# Swapping side chains on a minibinder for a Crp/Fnr family regulator

A tyrosine stands out near one end of this site, on a helical stretch where leucines alternate with charged residues. The target is a Crp/Fnr family transcriptional regulator from Methylobacteriaceae, possibly a single domain of it, and the binder is a 91-residue, three-helix miniprotein. All structures and binding effects here were inferred by computation, not observed.

Target: MGFDDDIAILSAAPVFGFFDSGALRLLSFAGERLALDTGETLFRRGDRADGGYVVLSGTIELKGQGGTPVVAGRAALIGRTALFTPGKRPADAVAATKAEVMRISAQLMHRVLKEFPEAAGAIYDWLADDLDELTRGLATVRAKLVDTRAQ

Starting binder: DEFEKLVKEFDELMEEYQEEKEKQKEPKKKKKLKREIFKRIKILIELYMKFMHLFSKLETNTQYKNNGDKKKIERKFKKFKKMFKMFEIFD

Every swap was in the binder, and each design was compared with the parent, the best design up to that point.

## Design 1

F10M, F51I and L58F were predicted to be tolerated, and the parent stayed. In the binder's first helix, Met10 still touched target Leu138 and Arg142. In its second, Ile51 traded target Leu131 and Thr135 for Leu134, while Phe58 settled against target Leu145. The hydrophobic contacts seemed merely redistributed.

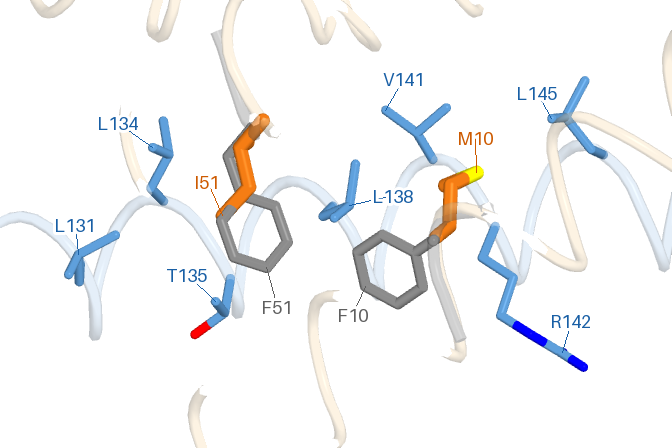
F10M and F51I near target Leu131, Leu134, Leu138 and Arg142, with old side chains gray, new ones orange and target residues blue. Throughout, dashed lines are the polar contacts of just the one model drawn; a bond that most other predictions lack is treated as absent in the text.

## Design 2

Y17L, K21D and L47E brought a large predicted loss, with no reliable binding pose. In the parent, binder Tyr17 hydrogen-bonded to target Asp132 and Lys21 formed a salt bridge with it. Removing both partners and putting an acid nearby was plausibly costly, though Glu47 also introduced charge near target Leu131.

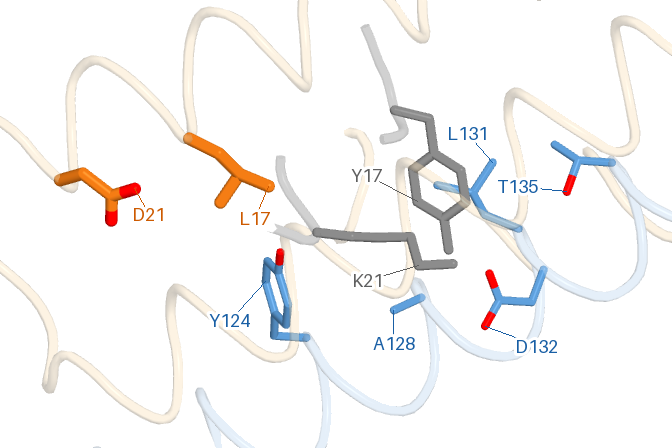
Y17L and K21D laid onto the earlier pose, beside target Ala128, Leu131 and Asp132.

## Design 3

V7I, Q24Y and Y48R were predicted to be advantageous, and this became the parent. In the binder's second helix, Arg48 replaced a hydrogen bond to target Asp130 with a salt bridge and lay against target Leu131 and Leu134. Arginine's long stem and charged tip probably suited that mixed surface, despite target Arg80 nearby. Binder Ile7 added contact with target Val146, while Tyr24 only grazed target Tyr124. No swap could be credited alone.

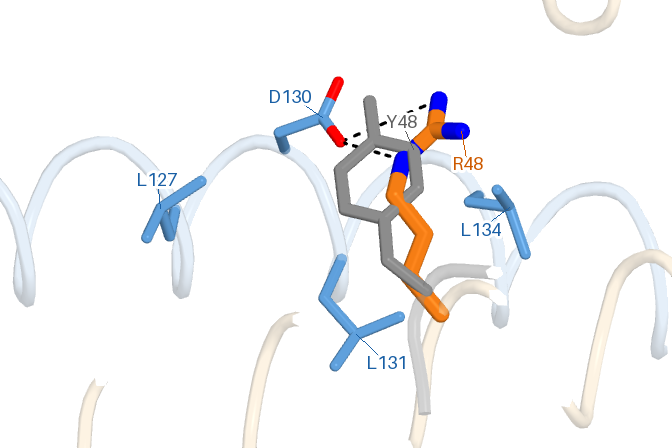
Y48R among target Leu127, Asp130, Leu131 and Leu134.

## Design 4

F77N and F84Y, both in the binder's third helix, gave a predicted loss. Binder Phe77 had covered target Val141 and Leu145, whereas the small, polar Asn77 scarcely reached Val141. Binder Tyr84 kept target Leu134 but lost Glu133. Reduced hydrophobic cover was a likely cause.

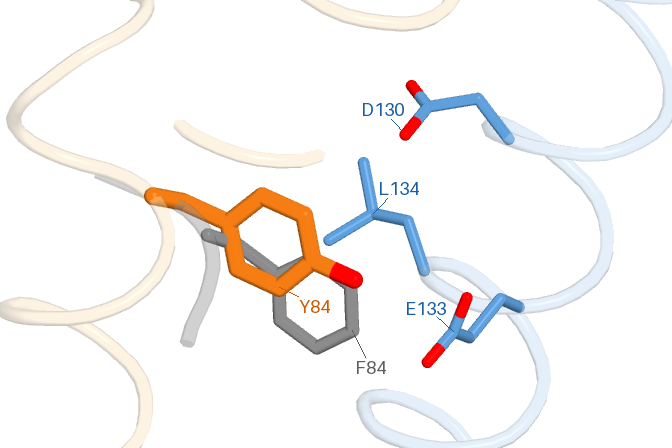
F84Y beside target Asp130, Glu133 and Leu134.

## Design 5

F51Y, T62L and F90Y were predicted to be damaging. Binder Tyr51 added a hydrogen bond to target Thr135, but binder Tyr17 lost its packing there. Leu62, in a binder loop, largely let go of target Leu145, and binder Tyr90 kept the phenylalanine's contacts. The new hydrogen bond may not have repaid the lost packing.

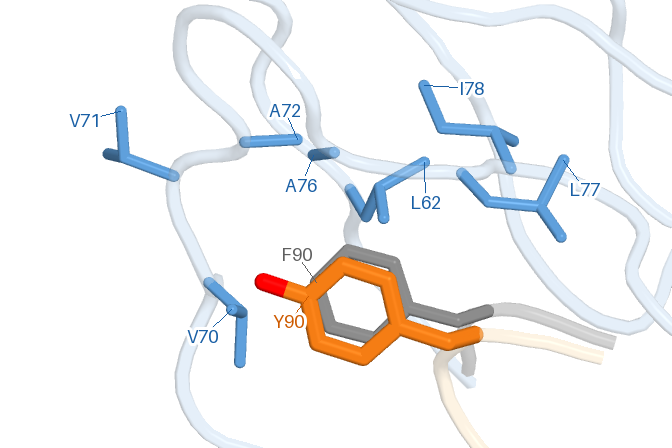
F90Y near target Leu62, Val70 and Leu77.

## Design 6

A predicted loss followed F3A, K42Q and F51Y. Near the binder's N-terminus, Ala3 kept target Arg149 but gave up Leu145 and Val146. Binder Gln42 exchanged packing on target Thr85 for a hydrogen bond to the backbone of target Phe84. Binder Tyr51 again bonded to target Thr135 as Tyr17 lost contact with it, suggesting that the two tyrosines competed.

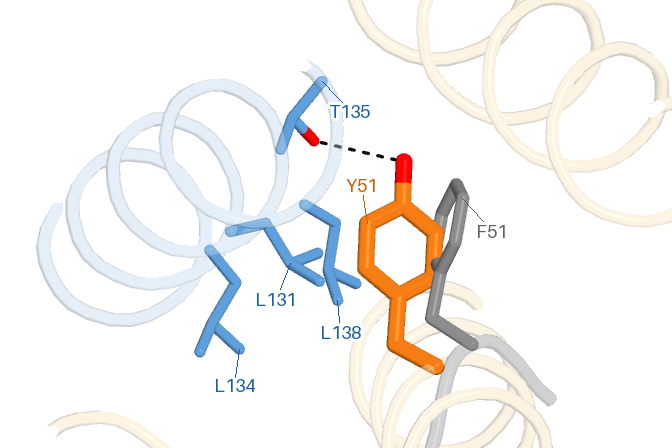
F51Y among target Leu131, Leu134, Thr135 and Leu138.

## Design 7

R48I and D91L were predicted to be damaging. Binder Ile48 kept only target Leu131, losing Leu134 and the Asp130 salt bridge. At the binder's C-terminus, Leu91 made backbone hydrogen bonds but could not pair with target Arg80 as aspartate had. Both charged partners were probably worth keeping.

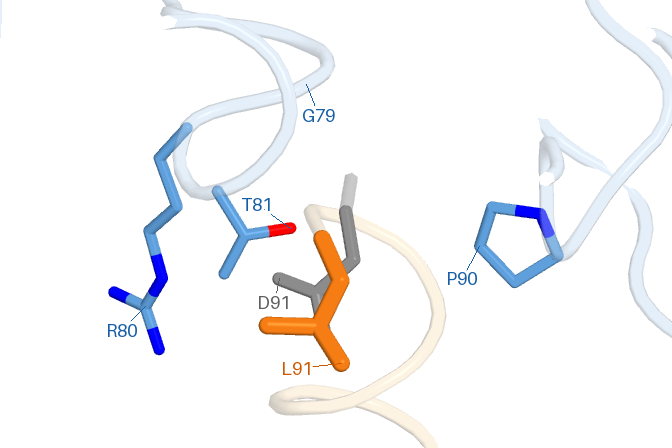
D91L beside target Gly79, Arg80, Thr81 and Pro90.

## Design 8

F3L and F10L produced a predicted gain and were carried forward in the new parent. Both leucines touched less than the rings had: binder Leu3 kept only target Arg149, and Leu10 only target Arg142. However, binder Met14 took over target Leu138 and Ala139, and binder Leu44 reached target Leu131. Smaller side chains may have let the helices settle differently, though the contacts did not fully explain the gain.

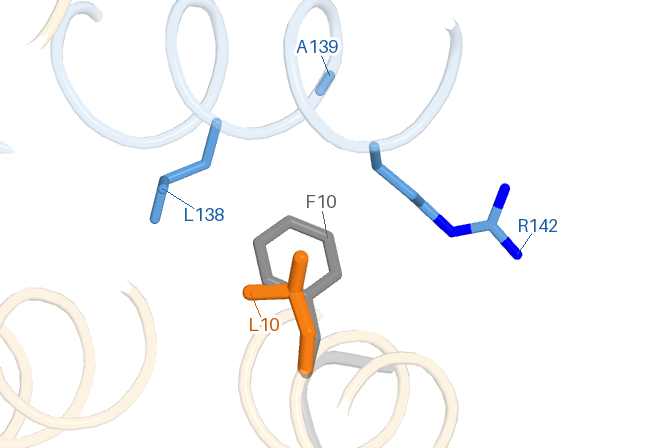
F10L near target Leu138, Ala139 and Arg142.

## Design 9

E4D and K21L came out as a predicted loss. Binder Asp4 gained a salt bridge to target Arg149, but Leu21 gave up the one to target Asp132 and made little contact in return. As in design 2, this suggested that the target's aspartate was better served by a positive neighbor.

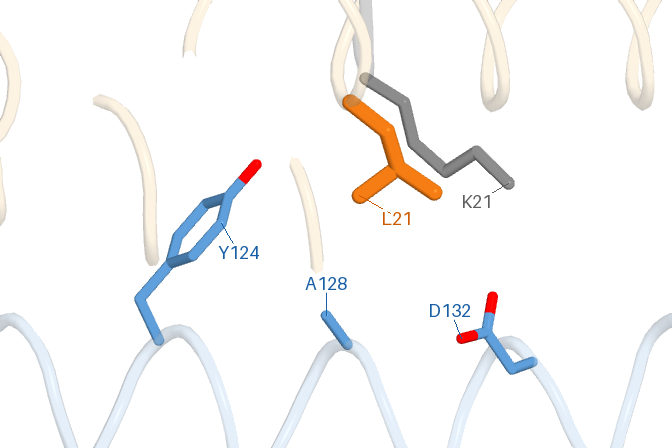
K21L near target Tyr124, Ala128 and Asp132.

## Design 10

Y17F, K70E and F90Y were predicted to be damaging. Binder Phe17 stayed in place but, lacking a hydroxyl, lost the hydrogen bonds to target Asp132 and the Ala128 backbone. That was the most visible cost, since binder Tyr90 changed no contacts and position 70 had no lasting ones with either charge.

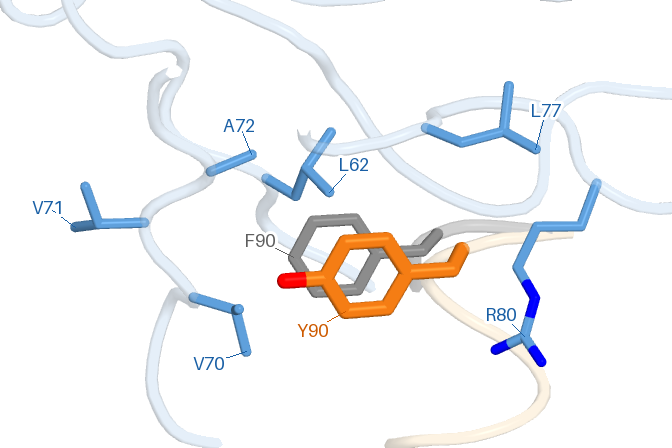
F90Y near target Leu62, Val70 and Arg80.

## Design 11

With L10F, N61Y and F84Y, the result was a predicted loss. Binder Phe10 reclaimed target Leu138 and Ala139 while Met14 lost them, undoing a shift seen in design 8. Binder Tyr61 reached target Leu145, and Tyr84 hydrogen-bonded to the backbone of target Leu134 but again left Glu133. The returning ring may have crowded the methionine.

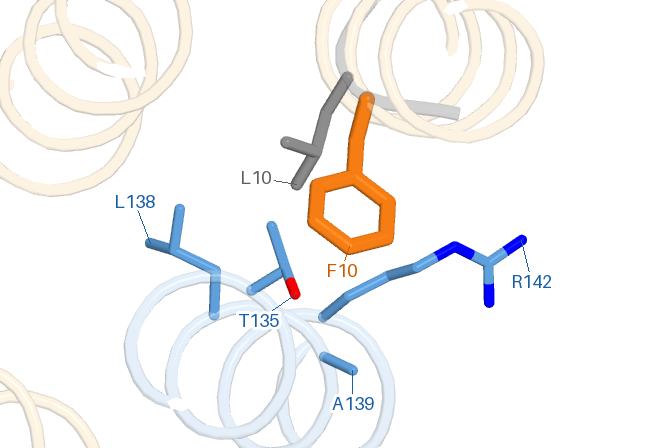
L10F near target Thr135, Leu138, Ala139 and Arg142.

## Design 12

E20K and D91E were predicted to be tolerated, leaving the parent in place. Binder Lys20 dropped the glutamate's hydrogen bond to target Tyr124, which therefore looked dispensable. Binder Glu91 preserved the salt bridge to target Arg80 and hydrogen-bonded to Thr81, so either acid appeared to serve.

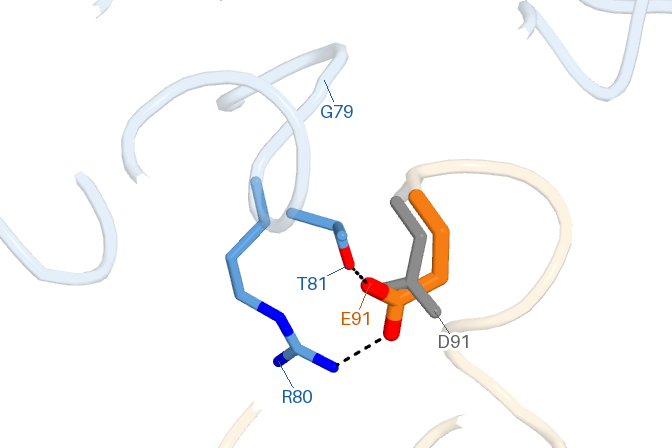
D91E beside target Gly79, Arg80 and Thr81.

## Design 13

K42Q, F90Y and D91G led to a predicted loss. Binder Gln42 again bonded to the backbone of target Phe84, but Gly91 had no side chain to pair with target Arg80. Binder Tyr90 and Phe87 also lost their backbone bonds to that arginine, suggesting a loosened C-terminus.

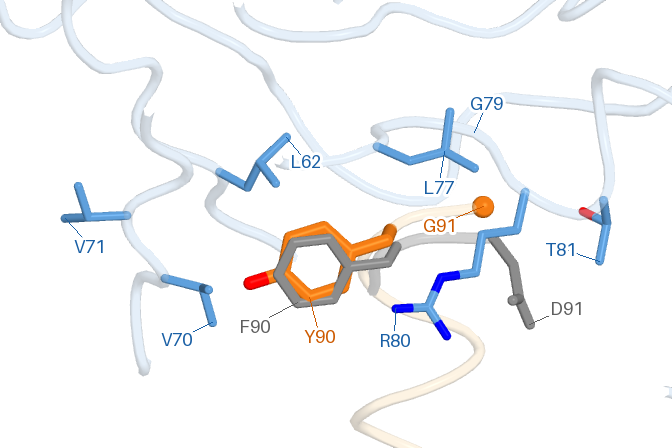
F90Y and D91G near target Leu62, Val70, Arg80 and Thr81.

## Design 14

F51Y, K70E and E88I were predicted to be severely damaging. Once more, binder Tyr51 bonded to target Thr135 and Tyr17 lost its packing there. Binder Ile88 gained target Pro90, and Glu70 made no stable contact, although nearby Lys65 and Asp69 lost contacts with the target's C-terminal end. These changes did not clearly account for so large a loss.

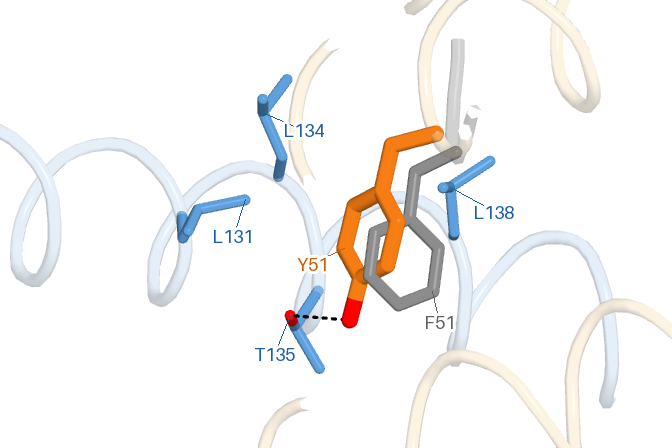
F51Y among target Leu131, Leu134, Thr135 and Leu138.

## Design 15

Y17F and R40L caused a large predicted loss. Binder Phe17 lost the tyrosine's hydrogen bonds and shifted toward target Leu134 and Leu138, while binder Phe51 and Met52 lost Leu134. Binder Leu40 extended its packing from target Tyr124 to Leu127 and Ala128. The hydroxyl may have helped position the first helix, but Phe17 had stayed put in design 10, so R40L may have contributed.

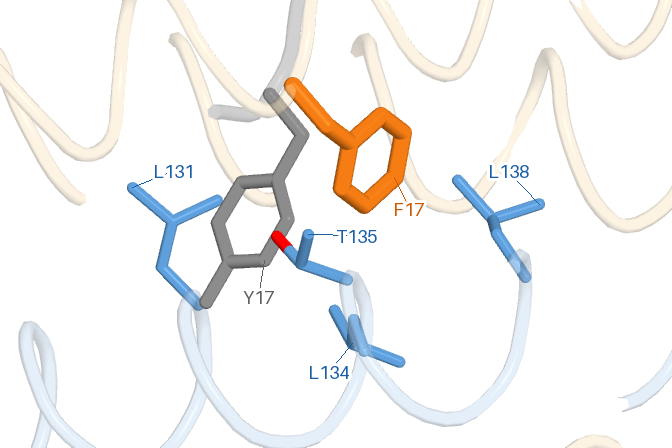
Y17F, with the old binder laid onto the new pose, near target Leu131, Leu134, Thr135 and Leu138.

## Design 16

D11A and E20F were predicted to be damaging. Binder Ala11 still touched target Arg142 but lost the salt bridge, and Phe20 replaced a hydrogen bond to target Tyr124 with packing. That bond had seemed expendable in design 12, making the salt bridge the likelier cost, though the added ring could not be excluded.

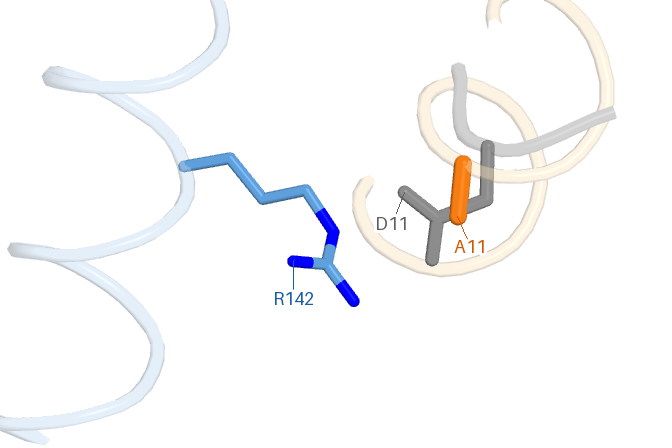
D11A beside target Arg142.

## What the predictions favored

The best design overall was design 8, carrying F3L, V7I, F10L, Q24Y and Y48R. It had a confidently modelled interface and a large predicted gain over the start.

Final binder: DELEKLIKELDELMEEYQEEKEKYKEPKKKKKLKREIFKRIKILIELRMKFMHLFSKLETNTQYKNNGDKKKIERKFKKFKKMFKMFEIFD

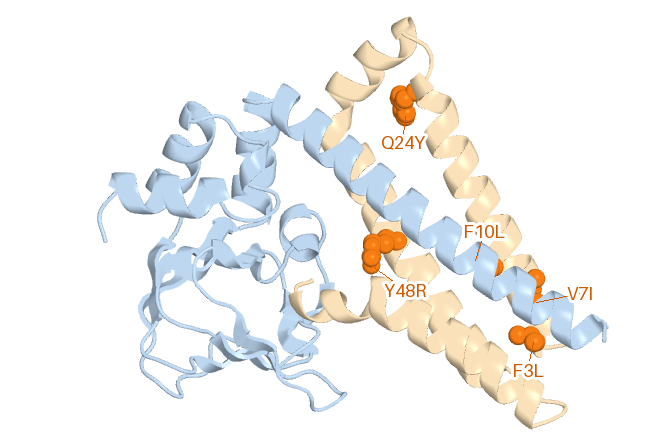
The final complex, with the target pale blue, the binder pale orange and side chains that differ from the start as orange spheres.

The predictions favored hydrophobic cover along the target's helical stretch from Tyr124 to Leu145, supplied by binder Met14, Leu44, Phe51, Phe77, Phe80 and Phe84. Binder Ile37, Phe38, Ile41 and Ile45 covered the patch around target Phe84 and Ala120, and Ile89 and Phe90 met target Leu62 and Val70. Of these positions, only 51, 77, 84 and 90 were varied. At binder positions 3 and 10, a pair of leucines was preferred to phenylalanines.

Around that core, the predictions favored matched polar partners: binder Tyr17 and Lys21 for target Asp132, Arg48 for target Asp130, Asp11 for target Arg142, and an acid at binder position 91 for target Arg80. They argued against removing these partners, placing asparagine at binder position 77, or turning binder Phe51, Phe84 or Phe90 into tyrosine. Because swaps always came in groups, each preference remained an inference.